Tuning a minibinder against a calcineurin-like phosphoesterase

A tyrosine projects from a helix of the target, offering both a ring to pack against and a hydroxyl for hydrogen bonding. Beside it runs a hydrophobic strip bordered by arginines and lysines. The target is a calcineurin-like phosphoesterase domain-containing protein from unclassified Lentisphaerota, and the binder has 69 residues forming three helices. Every structure and binding outcome here is computed, not measured.

Target sequence: MNHDNYILIADSHLRQGEEGPFFEMLDRILQYRPAGVLFLGDIFELWIALDGYESDIHSRFLQWCREAKKQFEVGFIVGNHEFYIIRRYADAFTWITEYQHILEKPCVLLLHGDLLNLADKGYFVLRRFLRHPITRFLLKITGYSIGPKVANYVLMSLKPKNLQFKRSLPMPYLEQFSKQSAGNRFKKIFAGHFHHHHELDFSGGVPCEILPAWGTAGQIVLLQPDLKSECGPWQELLK

Starting binder: MTEEEVLEYAEKYAKYIKKLKEVGDDDEKTFKILKKMQKALEEMYEEYGPENSPEIDEQFEKVLEKYEN

Folding the sequences together gives this model.
Amino acid sequence: MNHDNYILIADSHLRQGEEGPFFEMLDRILQYRPAGVLFLGDIFELWIALDGYESDIHSRFLQWCREAKKQFEVGFIVGNHEFYIIRRYADAFTWITEYQHILEKPCVLLLHGDLLNLADKGYFVLRRFLRHPITRFLLKITGYSIGPKVANYVLMSLKPKNLQFKRSLPMPYLEQFSKQSAGNRFKKIFAGHFHHHHELDFSGGVPCEILPAWGTAGQIVLLQPDLKSECGPWQELLK
Amino acid sequence: MTEEEVLEYAEKYAKYIKKLKEVGDDDEKTFKILKKMQKALEEMYEEYGPENSPEIDEQFEKVLEKYEN
């Protein structure tokens, strides 16, 4: 292990045919040799981990993860665009979760962020439905006839044009979560989902850092053992 | 929930799948049926108590696993 920092990546929303620069970054990460790479969700525009729903970019990503985890920590927090990965591919990662993870050194809380906007009750109902075992079972046994309809429903329900208003930071809920987190062993909270880099300090609460979307600039966050973090394009940070 | 209750809900959703096939390429009707499916699931958890959701999810997983292969 050549470096003792972590690389945090979120919200790349990869589509087939647009993945080249992202995989170039992944190759650079193997040469960089961090303490770990932590994917905070929505790496893919859509990933339904069932036969007939996946494409080459998903298998290339899993191959990379399996090779990388032999050398450093590879963590994945499932975003709101990604489904059923744990049941099928848990062995590709050092750890994978649909909720949150506590990194130990530095001691921080990691989450995607989709569950932090408590005002979006419609989202919570949709999330429960789409992730339910009965929904997965029905998609698996009937995928050829209804799979594209469900995929379209997911994508239309999450469409970014209207999500700009939903992606305003839900500051009262972030403040509440930050303050309720006081007294836990983790010293900082990292989340994706909101697509813009923010560093938030609420009096009496645990500091929060929101990751930018990976975007066209390839933005990542480097996290040091002393809790210092740096945000910028991977080409500048992974030298 | 019992195994019989889990299978009863699975049959309920199978009826929605039939309706989804019948409406063809009509996106508006498709979305209405999918919304009805998600509402029916929410009503089930309200009926059995939201605090019991982890046990209910586990029962669905156990029962449905028998029919996956």

Each trial alters the working design, meaning the best binder so far. Residues numbered 87 and above are the target's, and all others mentioned are the binder's.

Trial 1. Tyr9 grazes Ile134, while Phe31 rests against Asn152, Tyr153 and Met156. What does p.Tyr9Pro + p.Phe31Tyr do?

Result: Predicted binding is far weaker, with no reliable placement of the binder. Proline may disrupt helix 1, though its effect cannot be separated from that of the added hydroxyl at 31.

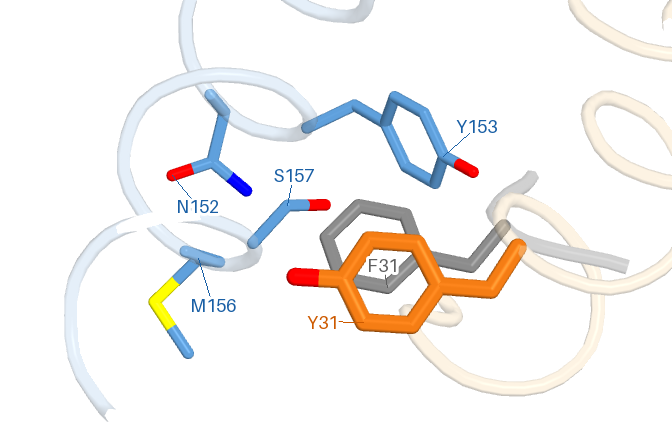
The p.Phe31Tyr replacement, old side chain gray and new one orange, with target Asn152, Tyr153 and Met156 in blue. The close-ups each come from a single predicted structure, whose polar contacts are dashed; the text counts only contacts that most of the models share.

Trial 2. Glu68 in helix 3 touches Phe137 and forms salt bridges with Arg87, Arg136 and Lys140. How does p.Glu68Leu fare?

Result: It is computed to be unfavorable. The binder shifts, Leu68 meets Ile141, and contacts rearrange along the other helices. Leucine cannot pair with the basic cluster, which probably helps position the binder.

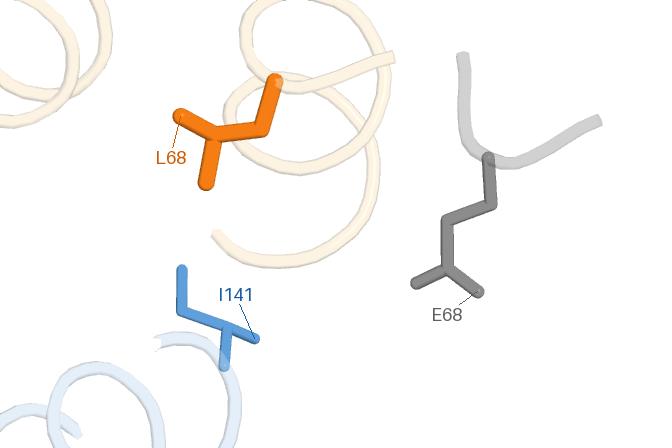
Target Ile141 and p.Glu68Leu, with the old binder laid onto the new pose.

Trial 3. In helix 2, Thr30 leans on Lys149, and Gln38 touches Val125, Leu126 and Phe129 while hydrogen bonding to Tyr153. What follows from p.Thr30Ser + p.Gln38Asn?

Result: The pair is predicted to diminish binding. Ser30 adds a hydrogen bond to Lys149, and Asn38 reaches only Phe129. A short polar amide may suit this greasy spot poorly, but either replacement could be responsible.

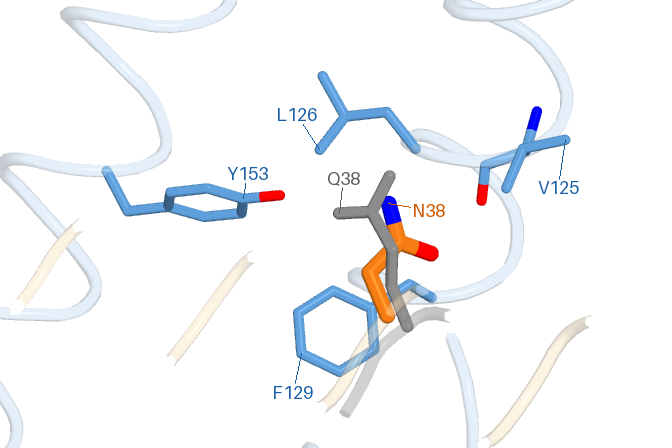
Target Val125, Leu126, Phe129 and Tyr153 around p.Gln38Asn.

Trial 4. Tyr45 lies against Arg128 and His132, hydrogen bonding to the latter, and Tyr67 meets Phe137. What is the effect of p.Tyr45Gln + p.Tyr67Ile?

Result: The variant is far less likely to bind, by the model, and its position is uncertain. Removing both rings plausibly costs too much packing surface.

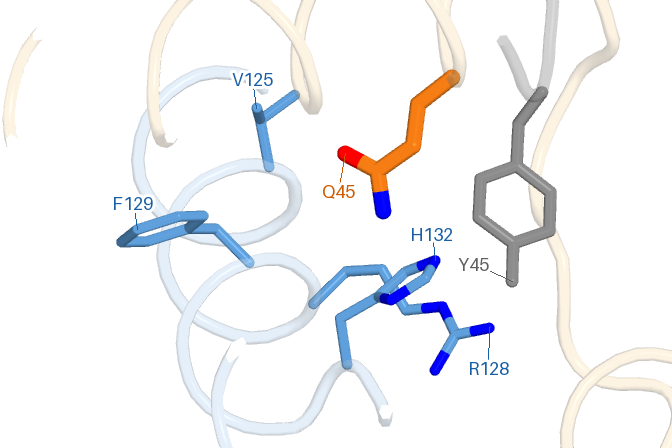
The p.Tyr45Gln replacement beside target Arg128 and His132.

Trial 5. Leu34 rests on Tyr153, and Tyr45, farther along helix 2, on Arg128 and His132. What about p.Leu34Val + p.Tyr45Asn?

Result: Predicted binding is weaker. Val34 touches both Phe129 and Tyr153, but Asn45 hardly reaches its neighbors, suggesting that the missing ring contributes.

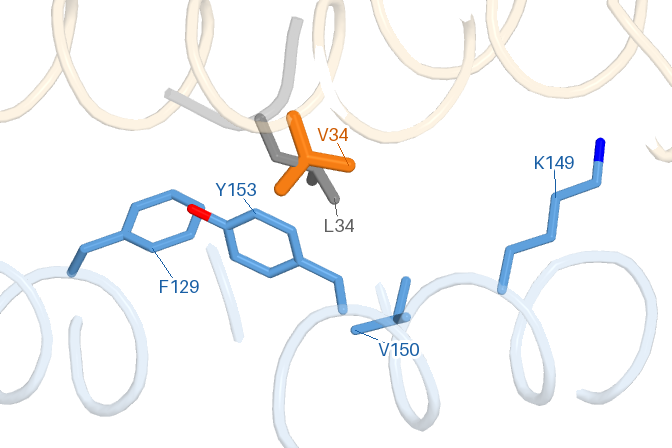
Target Phe129, Val150 and Tyr153 near p.Leu34Val.

Trial 6. What happens when Leu34, the neighbor of Tyr153, becomes aromatic through p.Leu34Tyr?

Result: This is predicted to be harmful. Tyr34 adds contact with Phe129, but Leu20 leaves Ile146 and Thr30 leaves Lys149. The larger ring may wedge that end of the interface apart.

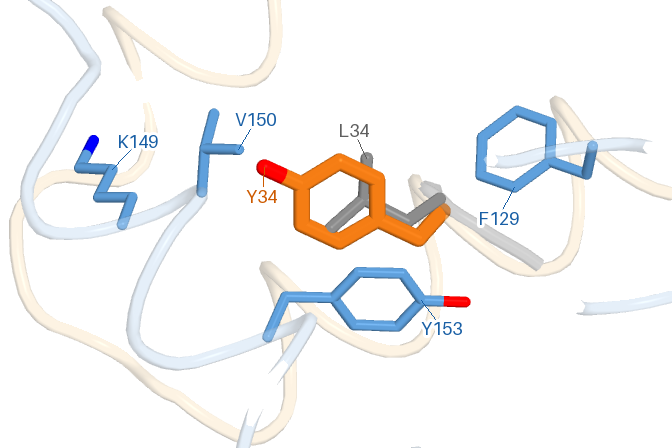
The p.Leu34Tyr replacement among target Phe129, Lys149, Val150 and Tyr153.

Trial 7. Ala10 in helix 1 scarcely reaches Ile134, and Glu42 in helix 2 touches Val125. How does p.Ala10Leu + p.Glu42Gln fare?

Result: It is predicted to boost binding, and both replacements enter the working design. Leu10 nestles against Ile134 and Phe137, Gln42 keeps Val125, and Lys21 gains Ile146. Fuller coverage of the hydrophobic strip is a likely reason, although neither replacement is tested alone.

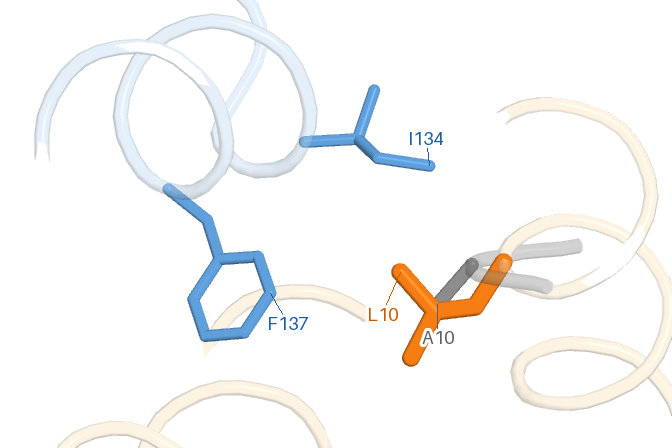
Target Ile134 and Phe137 beside p.Ala10Leu.

Trial 8. Gln38 still contacts Val125, Leu126, Phe129 and Tyr153. What does p.Gln38Ala do?

Result: It is predicted to be harmless but brings no clear gain, so Gln38 stays. Ala38 touches only Phe129. Glutamine's other contacts, including the hydrogen bond, appear dispensable.

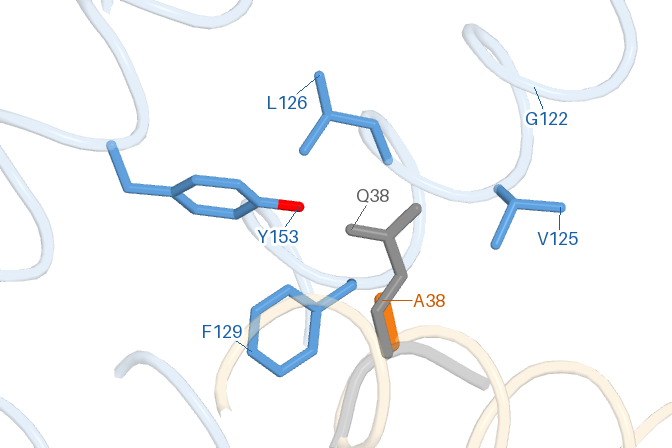
The p.Gln38Ala replacement with target Val125, Leu126, Phe129 and Tyr153.

Trial 9. Leu20 touches Ile146 and makes a backbone hydrogen bond to Lys149, while Tyr45 engages Arg128 and His132. What comes of p.Leu20Trp + p.Tyr45Gln?

Result: The pair is computed to be highly unfavorable, leaving no trustworthy pose. Tryptophan may crowd its site, and the loss of Tyr45 is again a suspect.

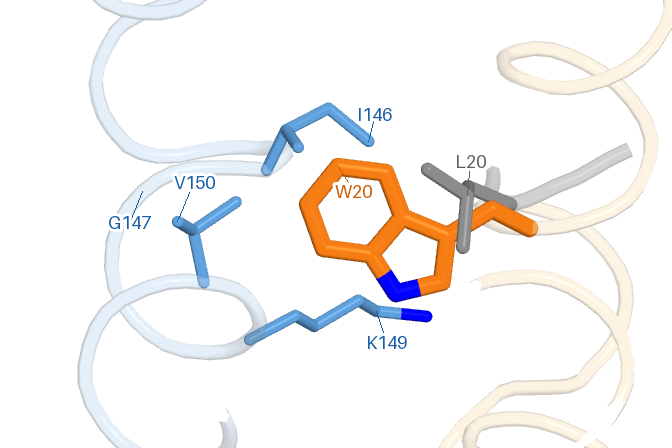
The p.Leu20Trp replacement near target Ile146 and Lys149, with the variant laid onto the earlier pose.

Trial 10. Ile17 sits on Leu138, and Gln38 spans Val125, Leu126, Phe129 and Tyr153. How does p.Ile17Met + p.Gln38Arg compare?

Result: The variant is less likely to bind, by the model. Met17 adds Thr142 and Ile146, while Arg38 loses Val125 but retains the bond to Tyr153. These contacts do not explain the decline.

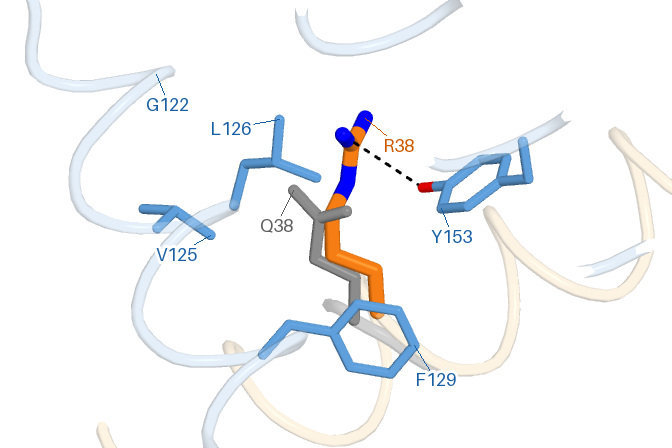
Target Val125, Leu126, Phe129 and Tyr153 around p.Gln38Arg.

Trial 11. Leu10 and Leu64 both cover Ile134 and Phe137, Leu64 also meets Pro133, and Asp27 skims Asn152. What does p.Leu10Met + p.Asp27Asn + p.Leu64Glu bring?

Result: Predicted binding weakens. Met10 and Asn27 keep the old contacts. Glu64 forms a salt bridge with Arg136 but leaves Ile134, while Glu68 loses Phe137 and Lys21 loses Ile146. Placing a charge on the hydrophobic strip may cost more than the bridge repays.

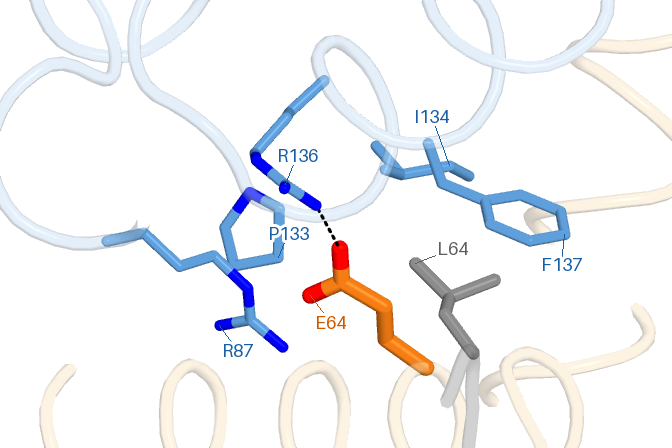
The p.Leu64Glu replacement with target Pro133, Ile134, Arg136 and Phe137.

Trial 12. Tyr9 and Asp27 lightly brush Ile134 and Asn152, respectively, and Lys35 lies against Tyr153. What is the effect of p.Tyr9Phe + p.Asp27Asn + p.Lys35Asp?

Result: Predicted binding is stronger, and all three join the working design. Phe9 settles onto Ile134, Asp35 hydrogen bonds to Tyr153, and Asn27 remains peripheral. The closer packing and the new bond could each contribute.

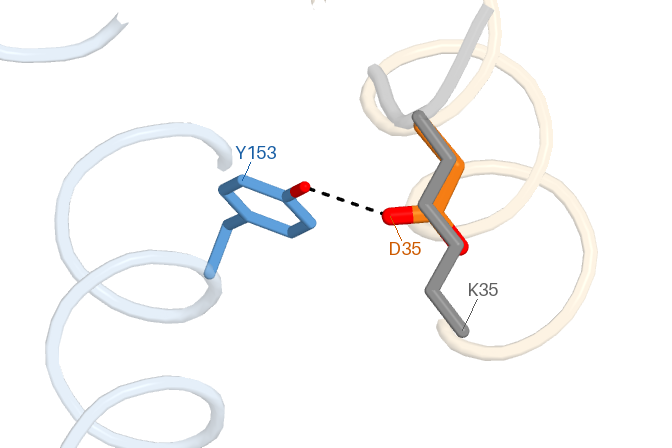
Target Tyr153 beside p.Lys35Asp.

Trial 13. Tyr13 in helix 1 contacts Phe129, Ile134 and Leu138. How does p.Tyr13Met fare?

Result: It is predicted to diminish binding sharply. Met13 keeps Ile134 and Leu138 but misses Phe129, suggesting that a flexible chain cannot fill the space of the broad ring. Gln38 also loses its bond to Tyr153, though trial 8 argues against that as the cause.

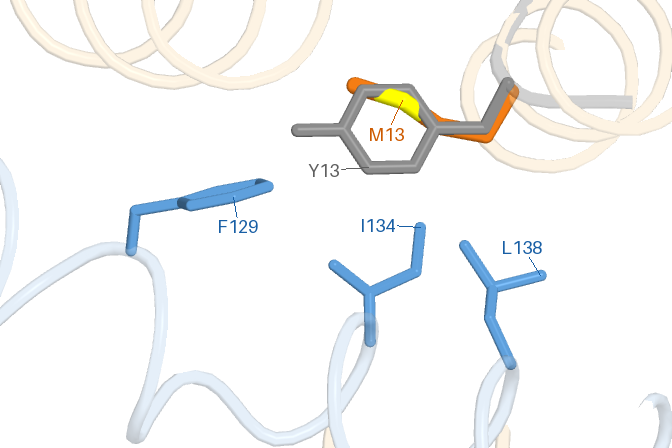
The p.Tyr13Met replacement among target Phe129, Ile134 and Leu138.

Trial 14. Tyr13 has those same partners, Asp35 bonds to Tyr153, and Leu64 covers Pro133, Ile134 and Phe137. What about p.Tyr13Met + p.Asp35Phe + p.Leu64Tyr?

Result: Binding is far less likely, by the model, and no dependable arrangement emerges. Met13 could account for this by itself, so little can be inferred about the other two.

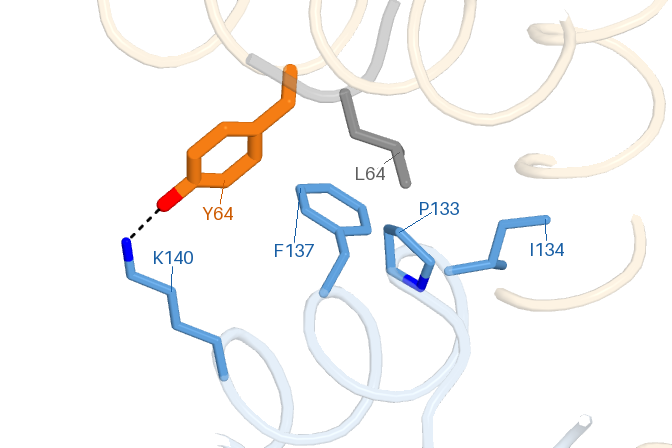
Target Pro133, Ile134, Phe137 and Lys140 around p.Leu64Tyr.

Trial 15. Leu20 engages Ile146 and Lys149, Asp35 bonds to Tyr153, and Tyr67 rests on Phe137. What follows from p.Leu20Lys + p.Asp35Pro + p.Tyr67Trp?

Result: The set is predicted to be very harmful, and the binder cannot be placed with confidence. Proline within helix 2 and a positive charge near Lys149 are both plausible causes.

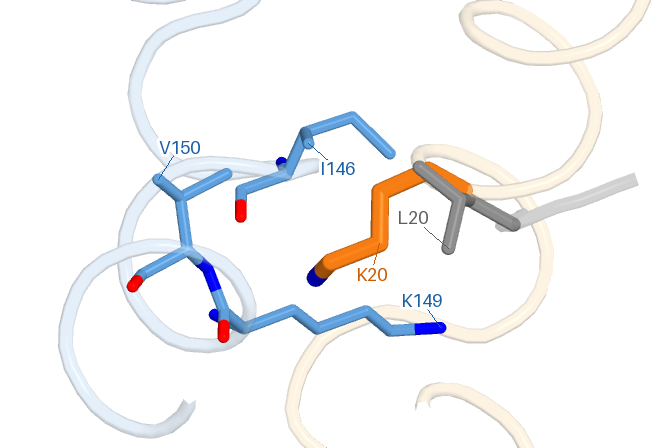
The p.Leu20Lys replacement near target Ile146, Lys149 and Val150, with the variant laid onto the earlier pose.

Trial 16. Gly24, in the loop after helix 1, makes a backbone hydrogen bond to Lys149, and Met37 touches Phe129. What does p.Gly24Gln + p.Met37Phe do?

Result: Predicted binding is much weaker, with the pose unresolved. The turn may need glycine's backbone freedom, or Phe37 may crowd Phe129.

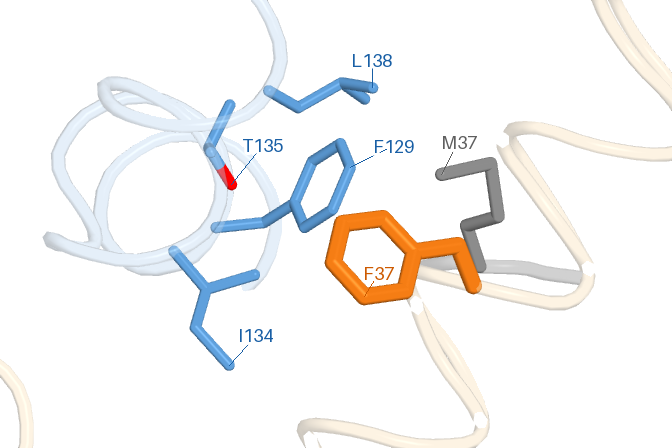
Target Phe129, Ile134 and Leu138 near p.Met37Phe.

Trial 17. Gln38 touches Val125, Leu126 and Phe129, and now shares Tyr153 with Asp35 as a hydrogen bond partner. How does p.Gln38Ala fare in this setting?

Result: It is computed to be favorable and enters the working design. Ala38 again touches only Phe129, but Asn27 now hydrogen bonds to Asn152, and Gln42 to Arg128. The replacements from trial 12 may let helix 2 settle better around a small side chain, which would explain the difference from trial 8.

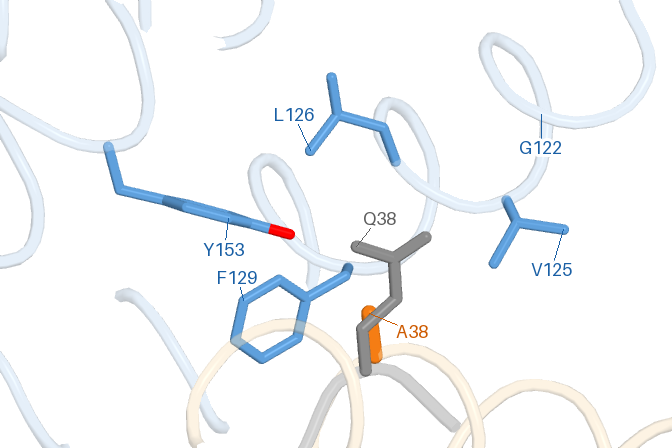
Target Gly122, Val125, Leu126, Phe129 and Tyr153 around p.Gln38Ala.

Trial 18. Ile17 touches Leu138 and Ile146, and Leu41 meets Arg128, Phe129 and His132. Glu68 rests on Phe137 and pairs with Arg136 and Lys140. What comes of p.Ile17Val + p.Leu41Gln + p.Glu68Asp?

Result: The combination is computed to be strongly unfavorable. Val17 loses Ile146, both Gln41 and Gln42 lose Arg128, and Asp68 leaves Phe137. New salt bridges, from Asp68 to Arg87 and Asp57 to Arg128, apparently cannot offset the thinner hydrophobic packing.

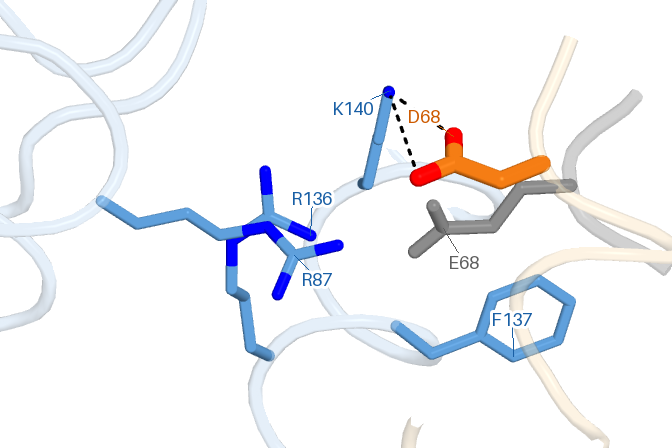
The p.Glu68Asp replacement with target Arg87, Arg136, Phe137 and Lys140.

The best design overall comes from trial 17 and carries p.Tyr9Phe + p.Ala10Leu + p.Asp27Asn + p.Lys35Asp + p.Gln38Ala + p.Glu42Gln. Its predicted binding is far stronger than the starting binder's, and its interface is modelled with confidence.

Final binder: MTEEEVLEFLEKYAKYIKKLKEVGDDNEKTFKILDKMAKALQEMYEEYGPENSPEIDEQFEKVLEKYEN

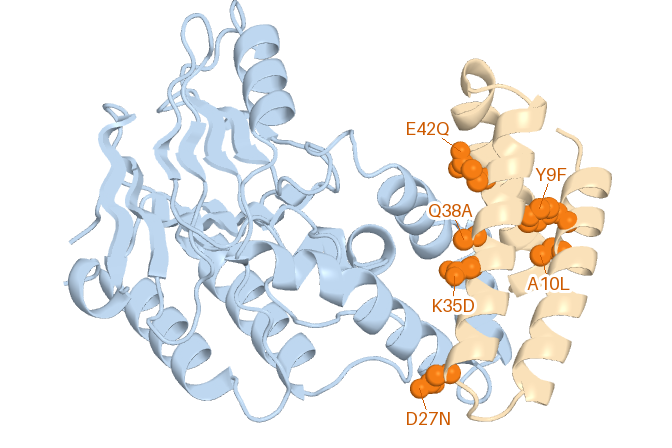
The final complex, with the target pale blue, the binder pale orange and side chains that differ from the start as orange spheres.

The predictions favor a binder that covers target Phe129, Ile134, Phe137, Leu138 and Ile146 with well-fitted nonpolar side chains. The evidence is clearest for the ring of Tyr13. Phe9, Leu10, Ile17, Leu20, Met37, Leu41, Leu64 and Tyr67 extend that surface, and Tyr45 covers target His132, though support for these comes from combined replacements. Around target Tyr153, the favored arrangement has Phe31 and Leu34 for packing, Asp35 as a hydrogen bond acceptor, and a small Ala38 nearby. At the polar rim, it has amides at 27 and 42, and Glu68 facing the basic cluster.

The predictions argue against trading the ring at 13 for methionine, the charge at 68 for leucine, or Leu34 for a bulky tyrosine. Less directly, they discourage prolines in helices, polar side chains on the hydrophobic strip, and the loss of Tyr45 or Gly24.